The target is a homing endonuclease LAGLIDADG domain-containing protein from candidate division MSBL1.

Target sequence: MIIVYKQPNQSKSVQLSRSLHGYTDKSNYGEYSYKRKGLLDKIPYQKLMNGVFILREKDADKLIELLEKYQAQYYAGPIEKTSKTGKILTT

Starting nanobody, numbered sequentially along the chain: QVQLQESGGGLVQAGGSLRLSCKASGITHNLDLMTWYRQAPGKERELVALIAPGDLDFTVDSVKGRFTISRDNVQNTVYLEMNNLKPEDTAVYYCNAYDSRTYRQYWGQGTQVTVSS

Structure prediction before any mutation:
């Protein structure tokens, strides 16, 4: 499946980015630093460009849920298999 | 039956401009996702630009600022305005349309764009 979306407002865009890509967090007085994983760290995907992703159908719902949570305008639909998308679409 | 017809290709010098059109016929409703692909000789077909419902338009980084995708839902036509053309833009350009009502994709026959140095 292909998913295309535009960024929501600035506040929600930051939250969406953290949920998708993760972030580095510091605990207590900055003494420790650790990476929080985002959705895209947990699923196979191909990024065609900013805001355009190829995903397995079973994983696309997870991205759609986040896009809806943060009020991003989006479209989701099937896409023709290519050499760049074939690995992801067949899993 | 839905048919896509590309037009507007041709030979142009580097720095020139072309406007590609893709007209859909045999349909009674608007198509959802409309996409331009291109394929240069010896290369795989690659995404160039797409336009989705709500006028969500995207272009790949290599053509950003030079190519603009748009569509006319009354005419069921998608356009690709290509400016400041470069020899590396030489390819056959294909239109693709997805119809979410029928779960079908459609391809045009392609139109050749050749950019001479």
């Amino acid at each position: 499946m292909i998913i295309v979306y535009k960024q929501p407002n600035q506040s929600k865009s930051v939250q969406l980015s953290r949920s998708l890509h993760g972030y580095t967090d510091k605990s207590n007085y900055g003494e420790y630093s650790y990476k929080r994983k985002g959705l895209l760290d947990k699923i196979p995907y191909q990024k065609l460009m900013n805001g355009v992703f190829i995903l397995r159908e079973k994983d696309a719902d997870k991205l759609i849920e986040l896009l809806e949570k943060y009020q991003a305008q989006y479209y989701a639909g099937p896409i023709e298999k290519t050499s760049k998308t074939g690995k992801i679409l067949t899993t | 039956q839905v048919q896509l017809q590309e037009s507007g290709g041709g030979l142009v010098q580097a720095g020139g401009s072309l406007r590609l059109s893709c007209k859909a016929s045999g349909i009674t409703h608007n198509l959802d996702l409309m996409t331009w692909y291109r394929q240069a000789p010896g290369k795989e077909r690659e995404l160039v630009a797409l336009i989705a419902p709500g006028d969500l338009d995207f272009t790949v980084d290599s053509v950003k600022g030079r190519f603009t995708i748009s569509r006319d839902n009354v005419q069921n036509t998608v356009y690709l305005e290509m400016n400041n053309l470069k020899p590396e833009d030489t390819a056959v350009y294909y239109c693709n349309a997805y119809d979410s009502r029928t779960y079908r994709q459609y391809w045009g026959q392609g139109t050749q764009v050749t950019v001479s140095s």

All structures and effects here are computed, not measured, and each outcome comes from comparing predicted interfaces.

## Round 1: Leu56Asp

The Leu56Asp variant is predicted to be a weaker binder than the starting design, which remains the template. In the template, Leu56 of CDR2 lies against the target's Lys6, Gln73 and Tyr74. The variant cannot be placed reliably, so its contacts are unknown. Aspartate might have paired with the lysine, but the result suggests that a nonpolar surface matters more here.

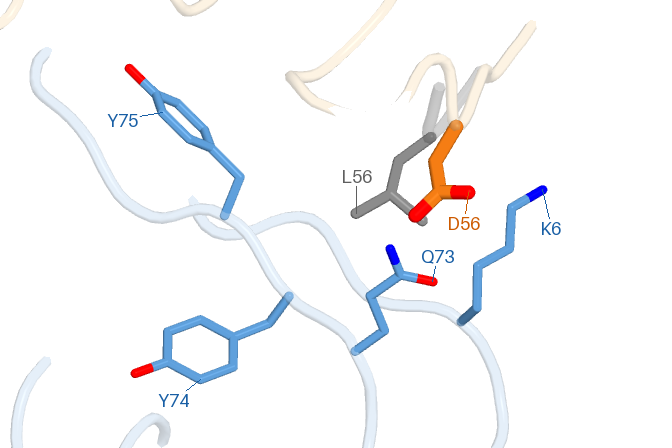
Leu56Asp laid onto the template's pose near target Lys6, Gln73, Tyr74 and Tyr75, with the old side chain gray, the new one orange and target residues blue. In every panel, a dashed line is a polar contact in that particular model; only those that persist from model to model count as bonds in the text.

## Round 2: Ala52Pro and Tyr98Glu

With Ala52Pro and Tyr98Glu, predicted binding comes out weaker than for the template, and neither is kept. Ala52 in CDR2 originally meets the target's Tyr75, and Tyr98 in CDR3 meets the target's Pro78. No dependable binding mode emerges for the variant. Proline may strain the loop, and glutamate gives up an aromatic face suited to a proline ring, but the effects cannot be separated.

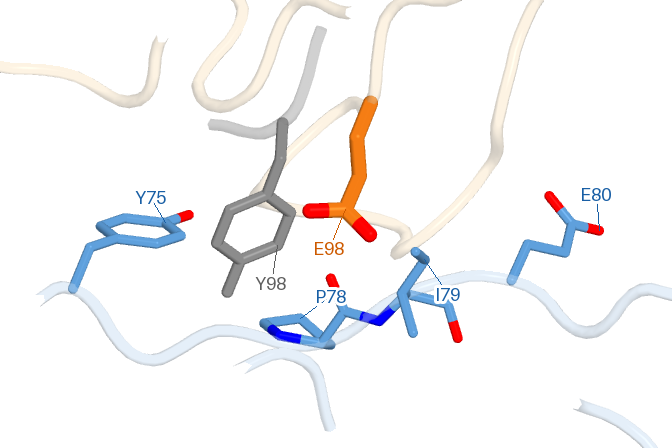
Tyr98Glu with target Tyr75, Pro78, Ile79 and Glu80.

## Round 3: Ala52Tyr and Tyr98Val

What is modeled next is Ala52Tyr with Tyr98Val, and the pair appears to impair binding, so the template stands. The variant's placement is again uncertain. A tyrosine may be too large for the space alanine occupies beside the target's Tyr75, while valine may be too short to reach the target's Pro78. Either could account for the loss.

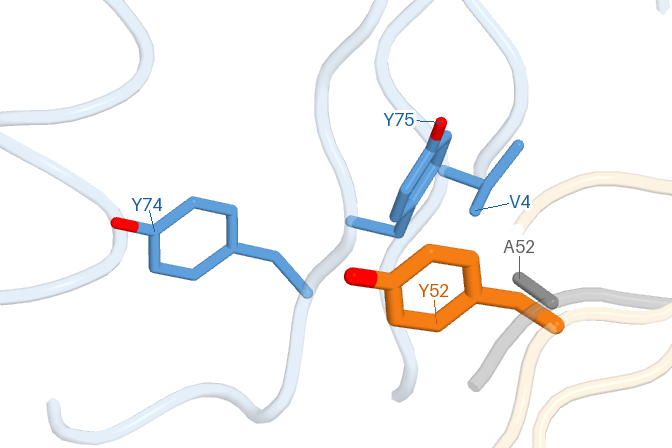
Ala52Tyr laid onto the template's pose beside target Val4, Tyr74 and Tyr75.

## Round 4: Pro53Ile and Tyr98Arg

With Pro53Ile and Tyr98Arg, the modeled complex seems more loosely bound, and the pair is dropped. Both substitutions remove a ring that rests against another ring: the binder's Pro53 against target Tyr75, and its Tyr98 against target Pro78. The variant has no well-defined pose from which to assign responsibility.

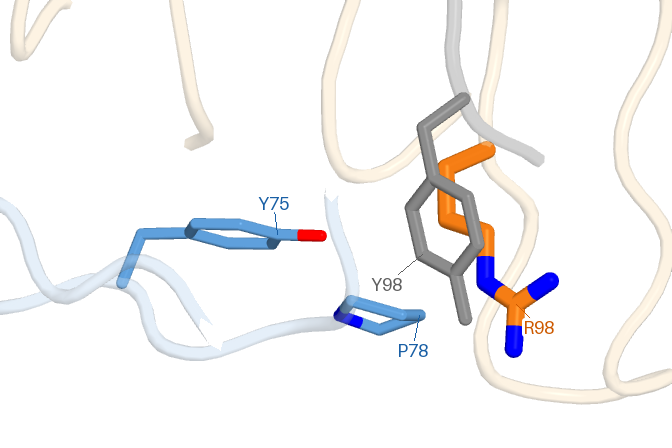
Tyr98Arg near target Tyr75 and Pro78.

## Round 5: Phe58Asn

Provided Phe58Asn is present, the binder's hold on the target is expected to tighten greatly, and this variant becomes the template. Phe58 in CDR2 spreads across the target's Val4, Tyr5, Lys6, Met49, Gly51 and Val52. Asparagine retains Met49 and Val52 and forms hydrogen bonds to the backbone of target Tyr5 and Asn50.

The nanobody also resettles. Its Leu50 gains contact with target Met49, Ala52 with Val4 and Leu56 with Tyr75, while its Asp32 draws away from Tyr75. A plausible reading is that the smaller, polar side chain satisfies backbone groups that phenylalanine could only cover, and lets its neighbors sit closer to the target's strands.

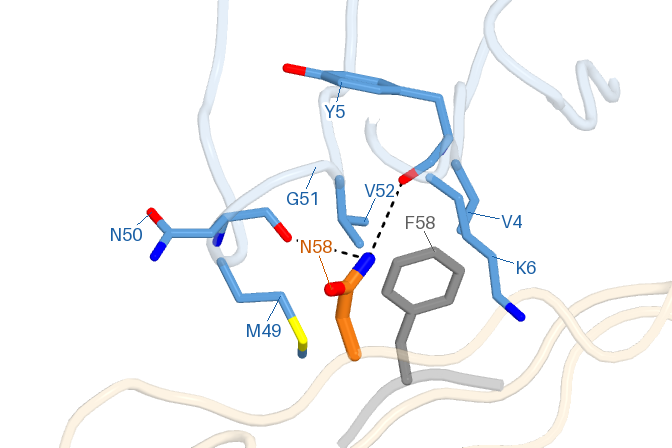
Phe58Asn among target Val4, Tyr5, Lys6, Met49, Asn50, Gly51 and Val52.

## Round 6: Asn58Leu and Ser100Leu

In the presence of Asn58Leu and Ser100Leu, predicted binding appears sharply diminished, and the template is retained. Leu58 touches the target's Val4, Lys6 and Gly51 but cannot make asparagine's hydrogen bonds. In CDR3, residue 100 exchanges the target's Pro78 for Tyr75. The binder's Leu56 gains target Val4, but Leu33 loses target Ile2 and Leu50 loses Met49. The missing hydrogen bonds are a likely cause, although Leu100 may contribute.

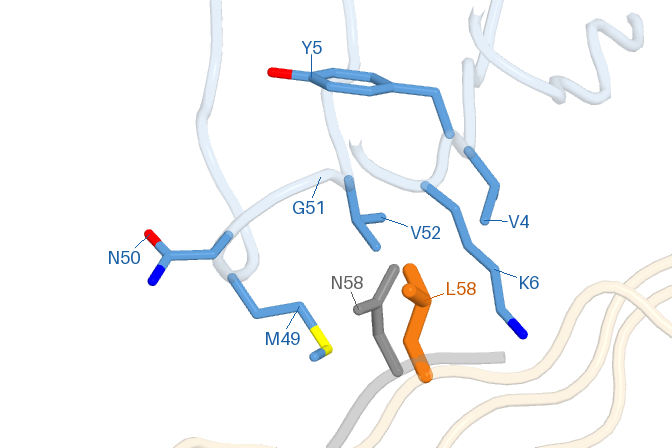
Asn58Leu with target Val4, Tyr5, Lys6, Met49, Asn50, Gly51 and Val52.

## Round 7: Leu56Ile and Ser100Val

The variant carrying Leu56Ile and Ser100Val is predicted to bind much as the template does, and is not adopted. Ile56 keeps the target's Gln73 and Tyr74, trading Lys6 and Tyr75 for Val4 and Tyr5. Val100 only grazes the target's Tyr75 and Pro78, whereas serine rests against Pro78. Position 56 seems to accept a differently branched hydrophobic residue of the same size.

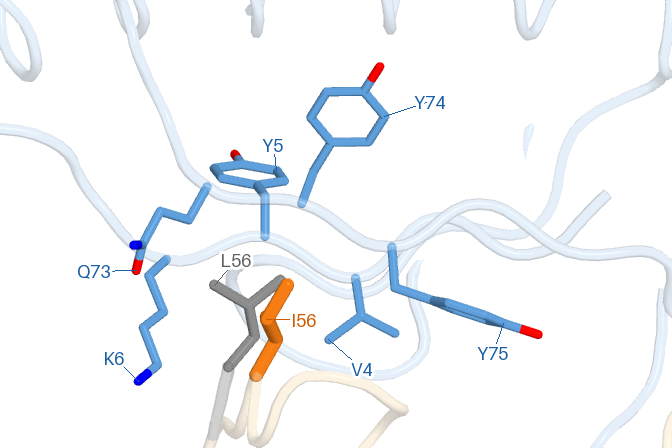
Leu56Ile with target Val4, Tyr5, Lys6, Gln73, Tyr74 and Tyr75.

## Round 8: Asp32Leu and Leu56Ile

With Asp32Leu and Leu56Ile, computed binding comes out about equal to that of the template, which stays in place. Ile56 repeats the contacts of the previous round. Asp32 in CDR1 is only marginally in touch with the target's Tyr75, and leucine finds no lasting partner, suggesting that this position lies at the rim of the interface.

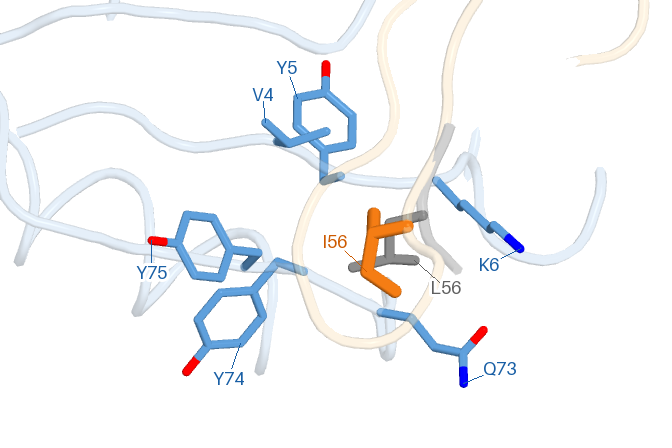
Leu56Ile, here from the variant with Asp32Leu, beside target Val4, Tyr5, Lys6, Gln73, Tyr74 and Tyr75.

## Round 9: Asp57Ser and Tyr98Asp

Modeled together, Asp57Ser and Tyr98Asp appear to leave binding essentially unaffected, and are not carried forward. Ser57 gives up a faint contact with the target's Lys6. In the current template, Tyr98 meets target Ile79 and hydrogen-bonds to the backbone of Glu80; aspartate keeps only Ile79. The pose moves, separating the binder's Asn58 from the backbone of target Tyr5 and its Tyr103 from Glu80. The contacts do not explain why these losses cost so little, but tyrosine does not seem essential at position 98 in this template.

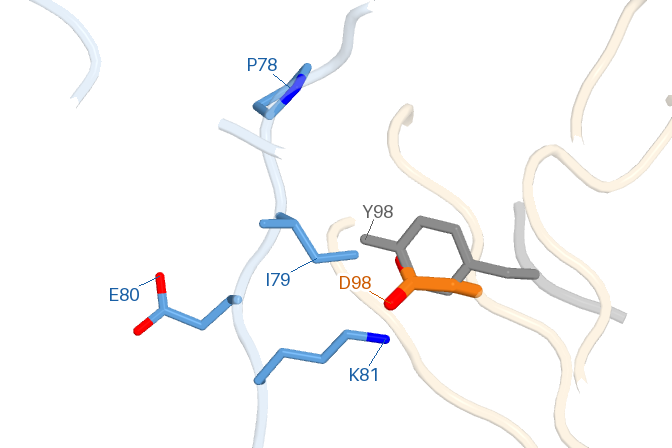
Tyr98Asp beside target Pro78, Ile79, Glu80 and Lys81.

## Round 10: Asp57Glu

With Asp57Glu, the predicted complex seems just as tightly bound, so the template is unchanged. The longer acidic side chain still only brushes the target's Lys6 and forms no salt bridge. New contacts from the binder's Leu56 to target Val4, and from its Trp107 to target Thr91, bring no evident benefit.

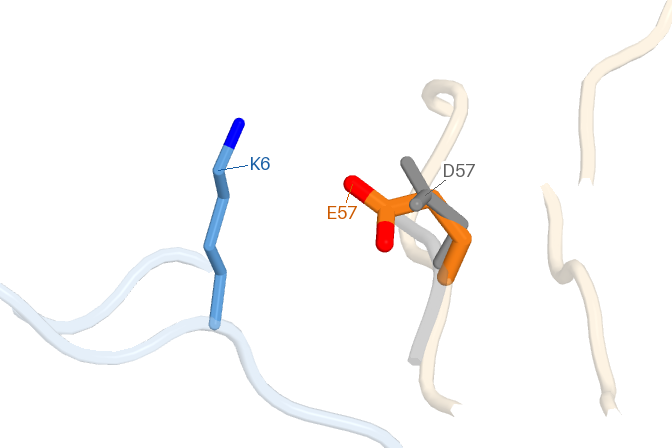
Asp57Glu near target Lys6.

## Round 11: Asn58Ile and Tyr103Pro

Provided Asn58Ile and Tyr103Pro are present, the binder's hold is expected to loosen greatly, and both are discarded. Ile58 meets the target's Val4, Met49 and Val52 without hydrogen bonding. Pro103 in CDR3 abandons the tyrosine's contacts with target Pro78 and Glu80. In the shifted pose, the binder's Asp32 gains target Tyr75 and Trp107 gains Glu80, but Leu33 loses Ile2, and Leu47 and Leu50 both lose Met49. The resemblance to round 6 points toward position 58, though the proline could also be damaging.

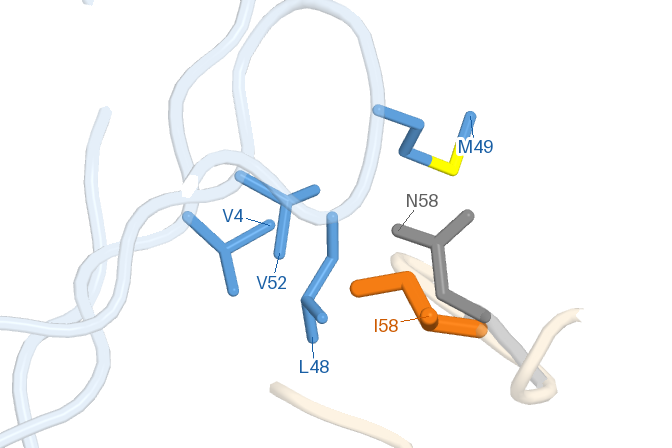
Asn58Ile, with the template laid onto the variant's pose, near target Val4, Leu48, Met49 and Val52.

## Round 12: Asn58Ser and Gln105Glu

In the presence of Asn58Ser and Gln105Glu, predicted binding appears enhanced, and this variant becomes the template. Ser58 keeps the contact with target Met49 and the hydrogen bond to the Asn50 backbone, while releasing Tyr5 and Val52. Gln105 in CDR3 has no stable partner, but glutamate lies against the target's Thr82, hydrogen-bonds to both the backbone and side chain of Ser83, and forms a salt bridge with Lys84.

As the pose adjusts, the binder's Thr35 reaches target Lys84, Tyr37 hydrogen-bonds to Ser83, and Leu56 reaches Val4. A negative charge is well suited to this polar, lysine-bearing loop, although neither substitution is tested alone and the gain belongs to the pair.

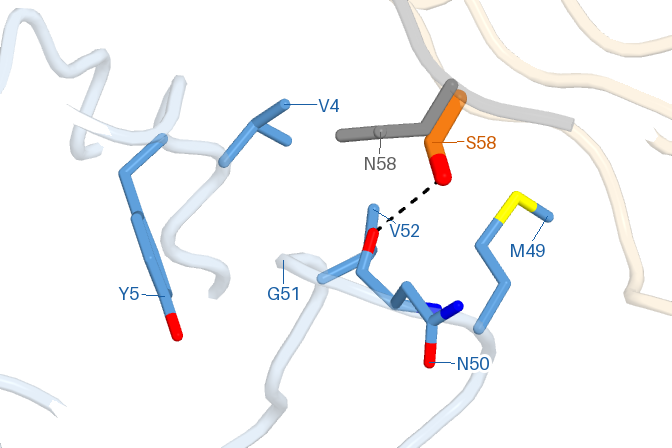
Asn58Ser with target Val4, Tyr5, Met49, Asn50, Gly51 and Val52.

## Round 13: Leu50Asn

The Leu50Asn variant is predicted to be a far weaker binder than the template and is set aside. Leu50 in CDR2 spans the target's Val4 and Met49, both nonpolar strand residues. With asparagine, no reliable arrangement of the complex is found. An amide of similar size probably makes a poor substitute because this patch offers its polar groups little in return for burial.

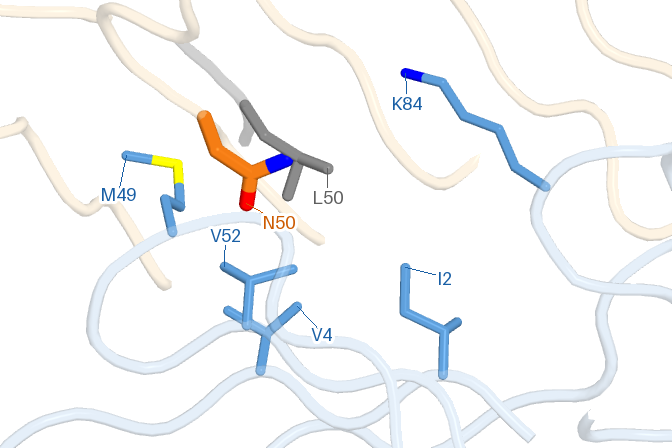
Leu50Asn near target Ile2, Val4, Met49, Val52 and Lys84.

## Round 14: Leu50His

With Leu50His, modeled binding also comes out far weaker, leaving the template as it is. The variant again lacks a trustworthy pose. Histidine is larger and flatter than asparagine but likewise polar, so the two single substitutions together suggest that the target's Val4 and Met49 need a hydrophobic partner.

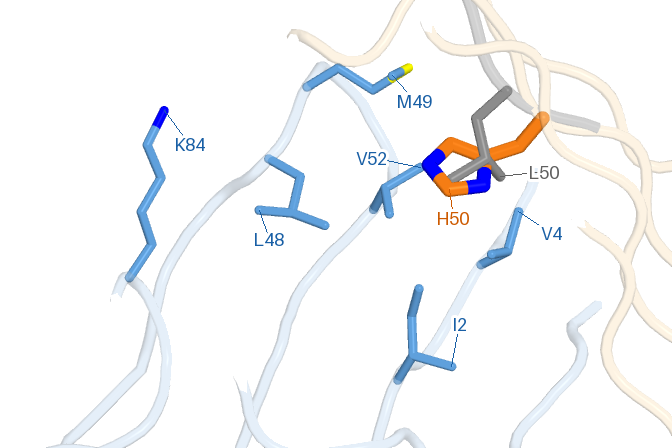
Leu50His near target Ile2, Val4, Leu48, Met49, Val52 and Lys84.

## Round 15: Ser58Val and Ser100Leu

What is modeled here is Ser58Val with Ser100Leu, a combination that appears to impair binding severely and is not kept. Val58 touches the target's Met49 and Val52 but loses the hydrogen bond to Asn50, and residue 100 again moves from target Pro78 to Tyr75. The binder's Leu33 loses target Tyr75, Tyr37 loses Ser83 and Leu50 loses Met49. New contacts with target Lys6, from Leu56 and through a salt bridge from Asp57, do not compensate. Because Ser100Leu recurs from round 6, it remains as much a suspect as the nonpolar residue at 58.

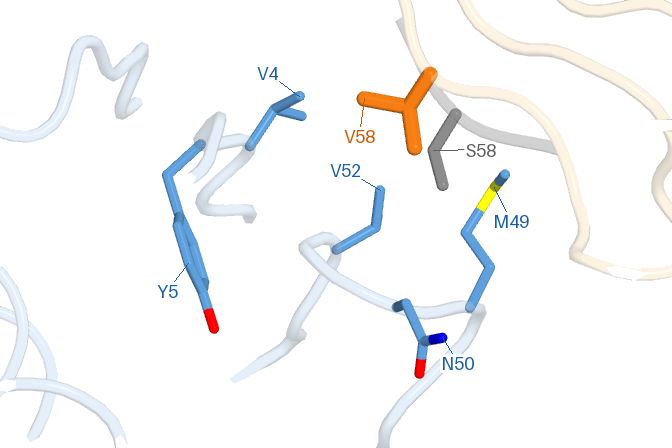
Ser58Val with target Val4, Tyr5, Met49, Asn50 and Val52.

## Round 16: Leu56Val and Ser58Asn

With Leu56Val and Ser58Asn, the computed complex seems more loosely bound, and the template is retained. The shorter Val56 exchanges the target's Tyr75 for Tyr5. Asn58 keeps target Met49 but hydrogen-bonds to the backbone of Tyr5 instead of Asn50. The binder's Asp57 gains a salt bridge with target Lys6, while Ser100 loses Pro78. Valine may underfill its site, or serine may suit this pose better than asparagine; the round cannot distinguish the two.

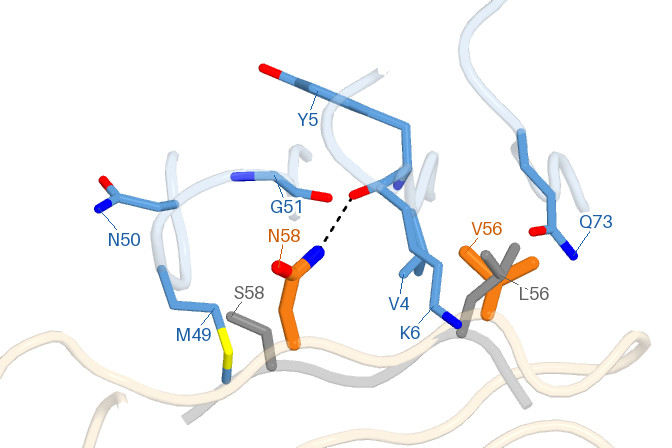
Leu56Val and Ser58Asn with target Val4, Tyr5, Lys6, Met49, Asn50, Gly51 and Gln73.

## Round 17: Asp32Phe

Provided Asp32Phe is the only change, the binder's grip is expected to hold about steady, and the template stays. Aspartate merely skims the target's Tyr75, and phenylalanine makes no persistent contact despite the possibility of aromatic stacking. The binder's Ser100 parts from target Pro78 at no apparent cost. As in round 8, position 32 seems peripheral.

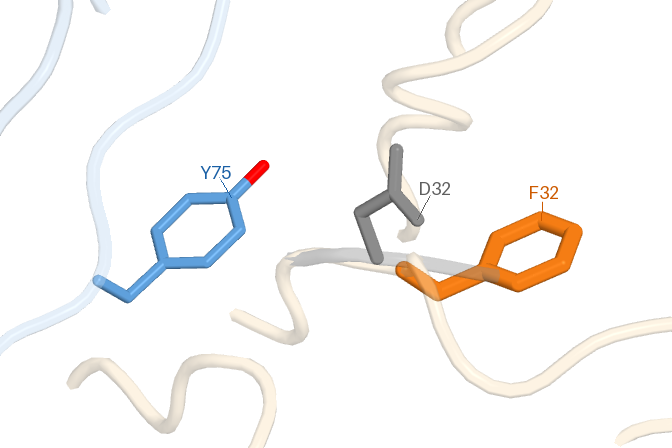
Asp32Phe near target Tyr75.

## Round 18: Pro53Ile

In the presence of Pro53Ile, predicted binding appears diminished, so proline is kept. Pro53 sits against the target's Tyr75, whereas isoleucine hardly reaches it, and a new contact between the binder's Asp32 and Tyr75 does not make up the difference. This round isolates a substitution made as part of a pair in round 4. Proline probably serves both by facing the aromatic ring and by shaping CDR2.

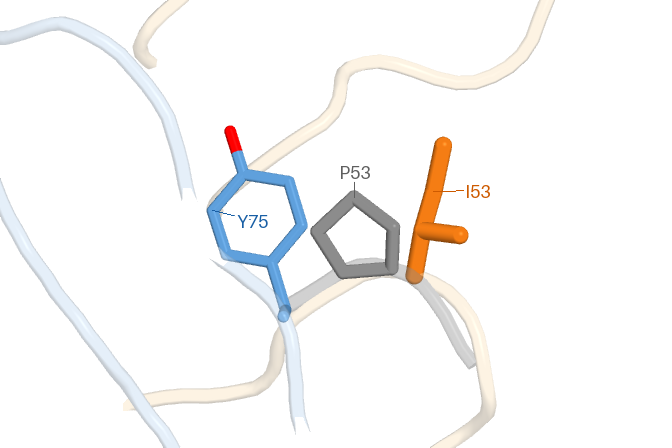
Pro53Ile beside target Tyr75.

## Round 19: Leu33Phe and Ser58Asp

The variant carrying Leu33Phe and Ser58Asp is predicted to bind far more weakly than the template and is not adopted. Leu33 in CDR1 lies against the target's Ile2 and Tyr75, and Ser58 bonds to the backbone of target Asn50. The variant cannot be positioned with confidence. Phenylalanine may crowd its site, or aspartate may place an unpaired charge beside target Met49, and either would be costly.

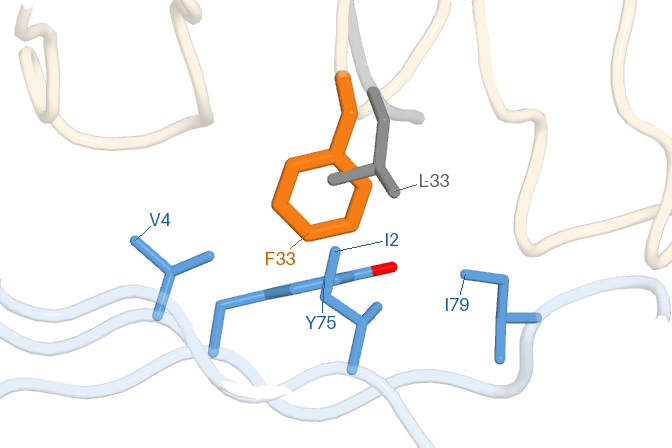
Leu33Phe with target Ile2, Val4, Tyr75 and Ile79.

## The final design and the target's preferences

The best design is the template from round 12, which differs from the start by Phe58Ser and Gln105Glu. It is predicted to bind far better than the starting nanobody, with moderate confidence in the modeled interface.

Final sequence: QVQLQESGGGLVQAGGSLRLSCKASGITHNLDLMTWYRQAPGKERELVALIAPGDLDSTVDSVKGRFTISRDNVQNTVYLEMNNLKPEDTAVYYCNAYDSRTYREYWGQGTQVTVSS

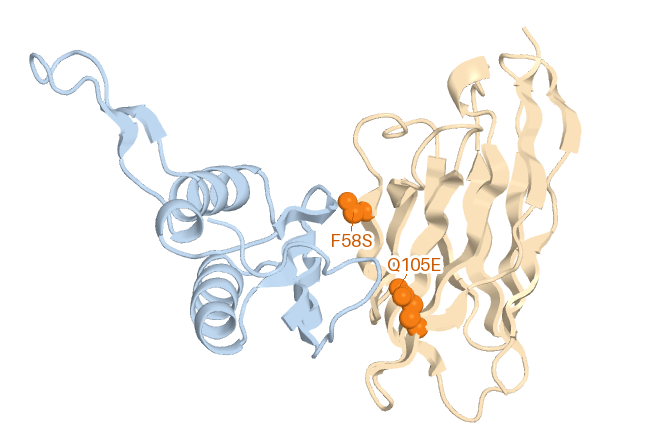
The whole final complex, with the target pale blue, the binder pale orange and the side chains that differ from the start shown as orange spheres.

The predictions favor nonpolar residues over the target's strand surface of Ile2, Val4, Leu48, Met49 and Tyr75, supplied by the binder's Leu33, Leu47, Leu50, Ala52, Pro53 and Leu56. The evidence is clearest for leucine over polar residues at 50, proline over isoleucine at 53, and leucine or isoleucine over aspartate at 56. Larger residues at 33 and 52 appear only in unfavorable pairs and warrant caution.

At binder position 58, the predictions favor a small, neutral, polar side chain, serine or asparagine, that can hydrogen-bond to the target backbone around Asn50. Phenylalanine is disfavored, as is every paired variant with an aliphatic residue or aspartate there. At the target's Thr82 to Lys84 loop, the favored design offers an acidic Glu105, supported by hydrogen bonds from Tyr37 and Asn96. Binder positions 32 and 57 seem to offer little gain, while leucine at 100 and proline at 103 are best avoided until tested alone.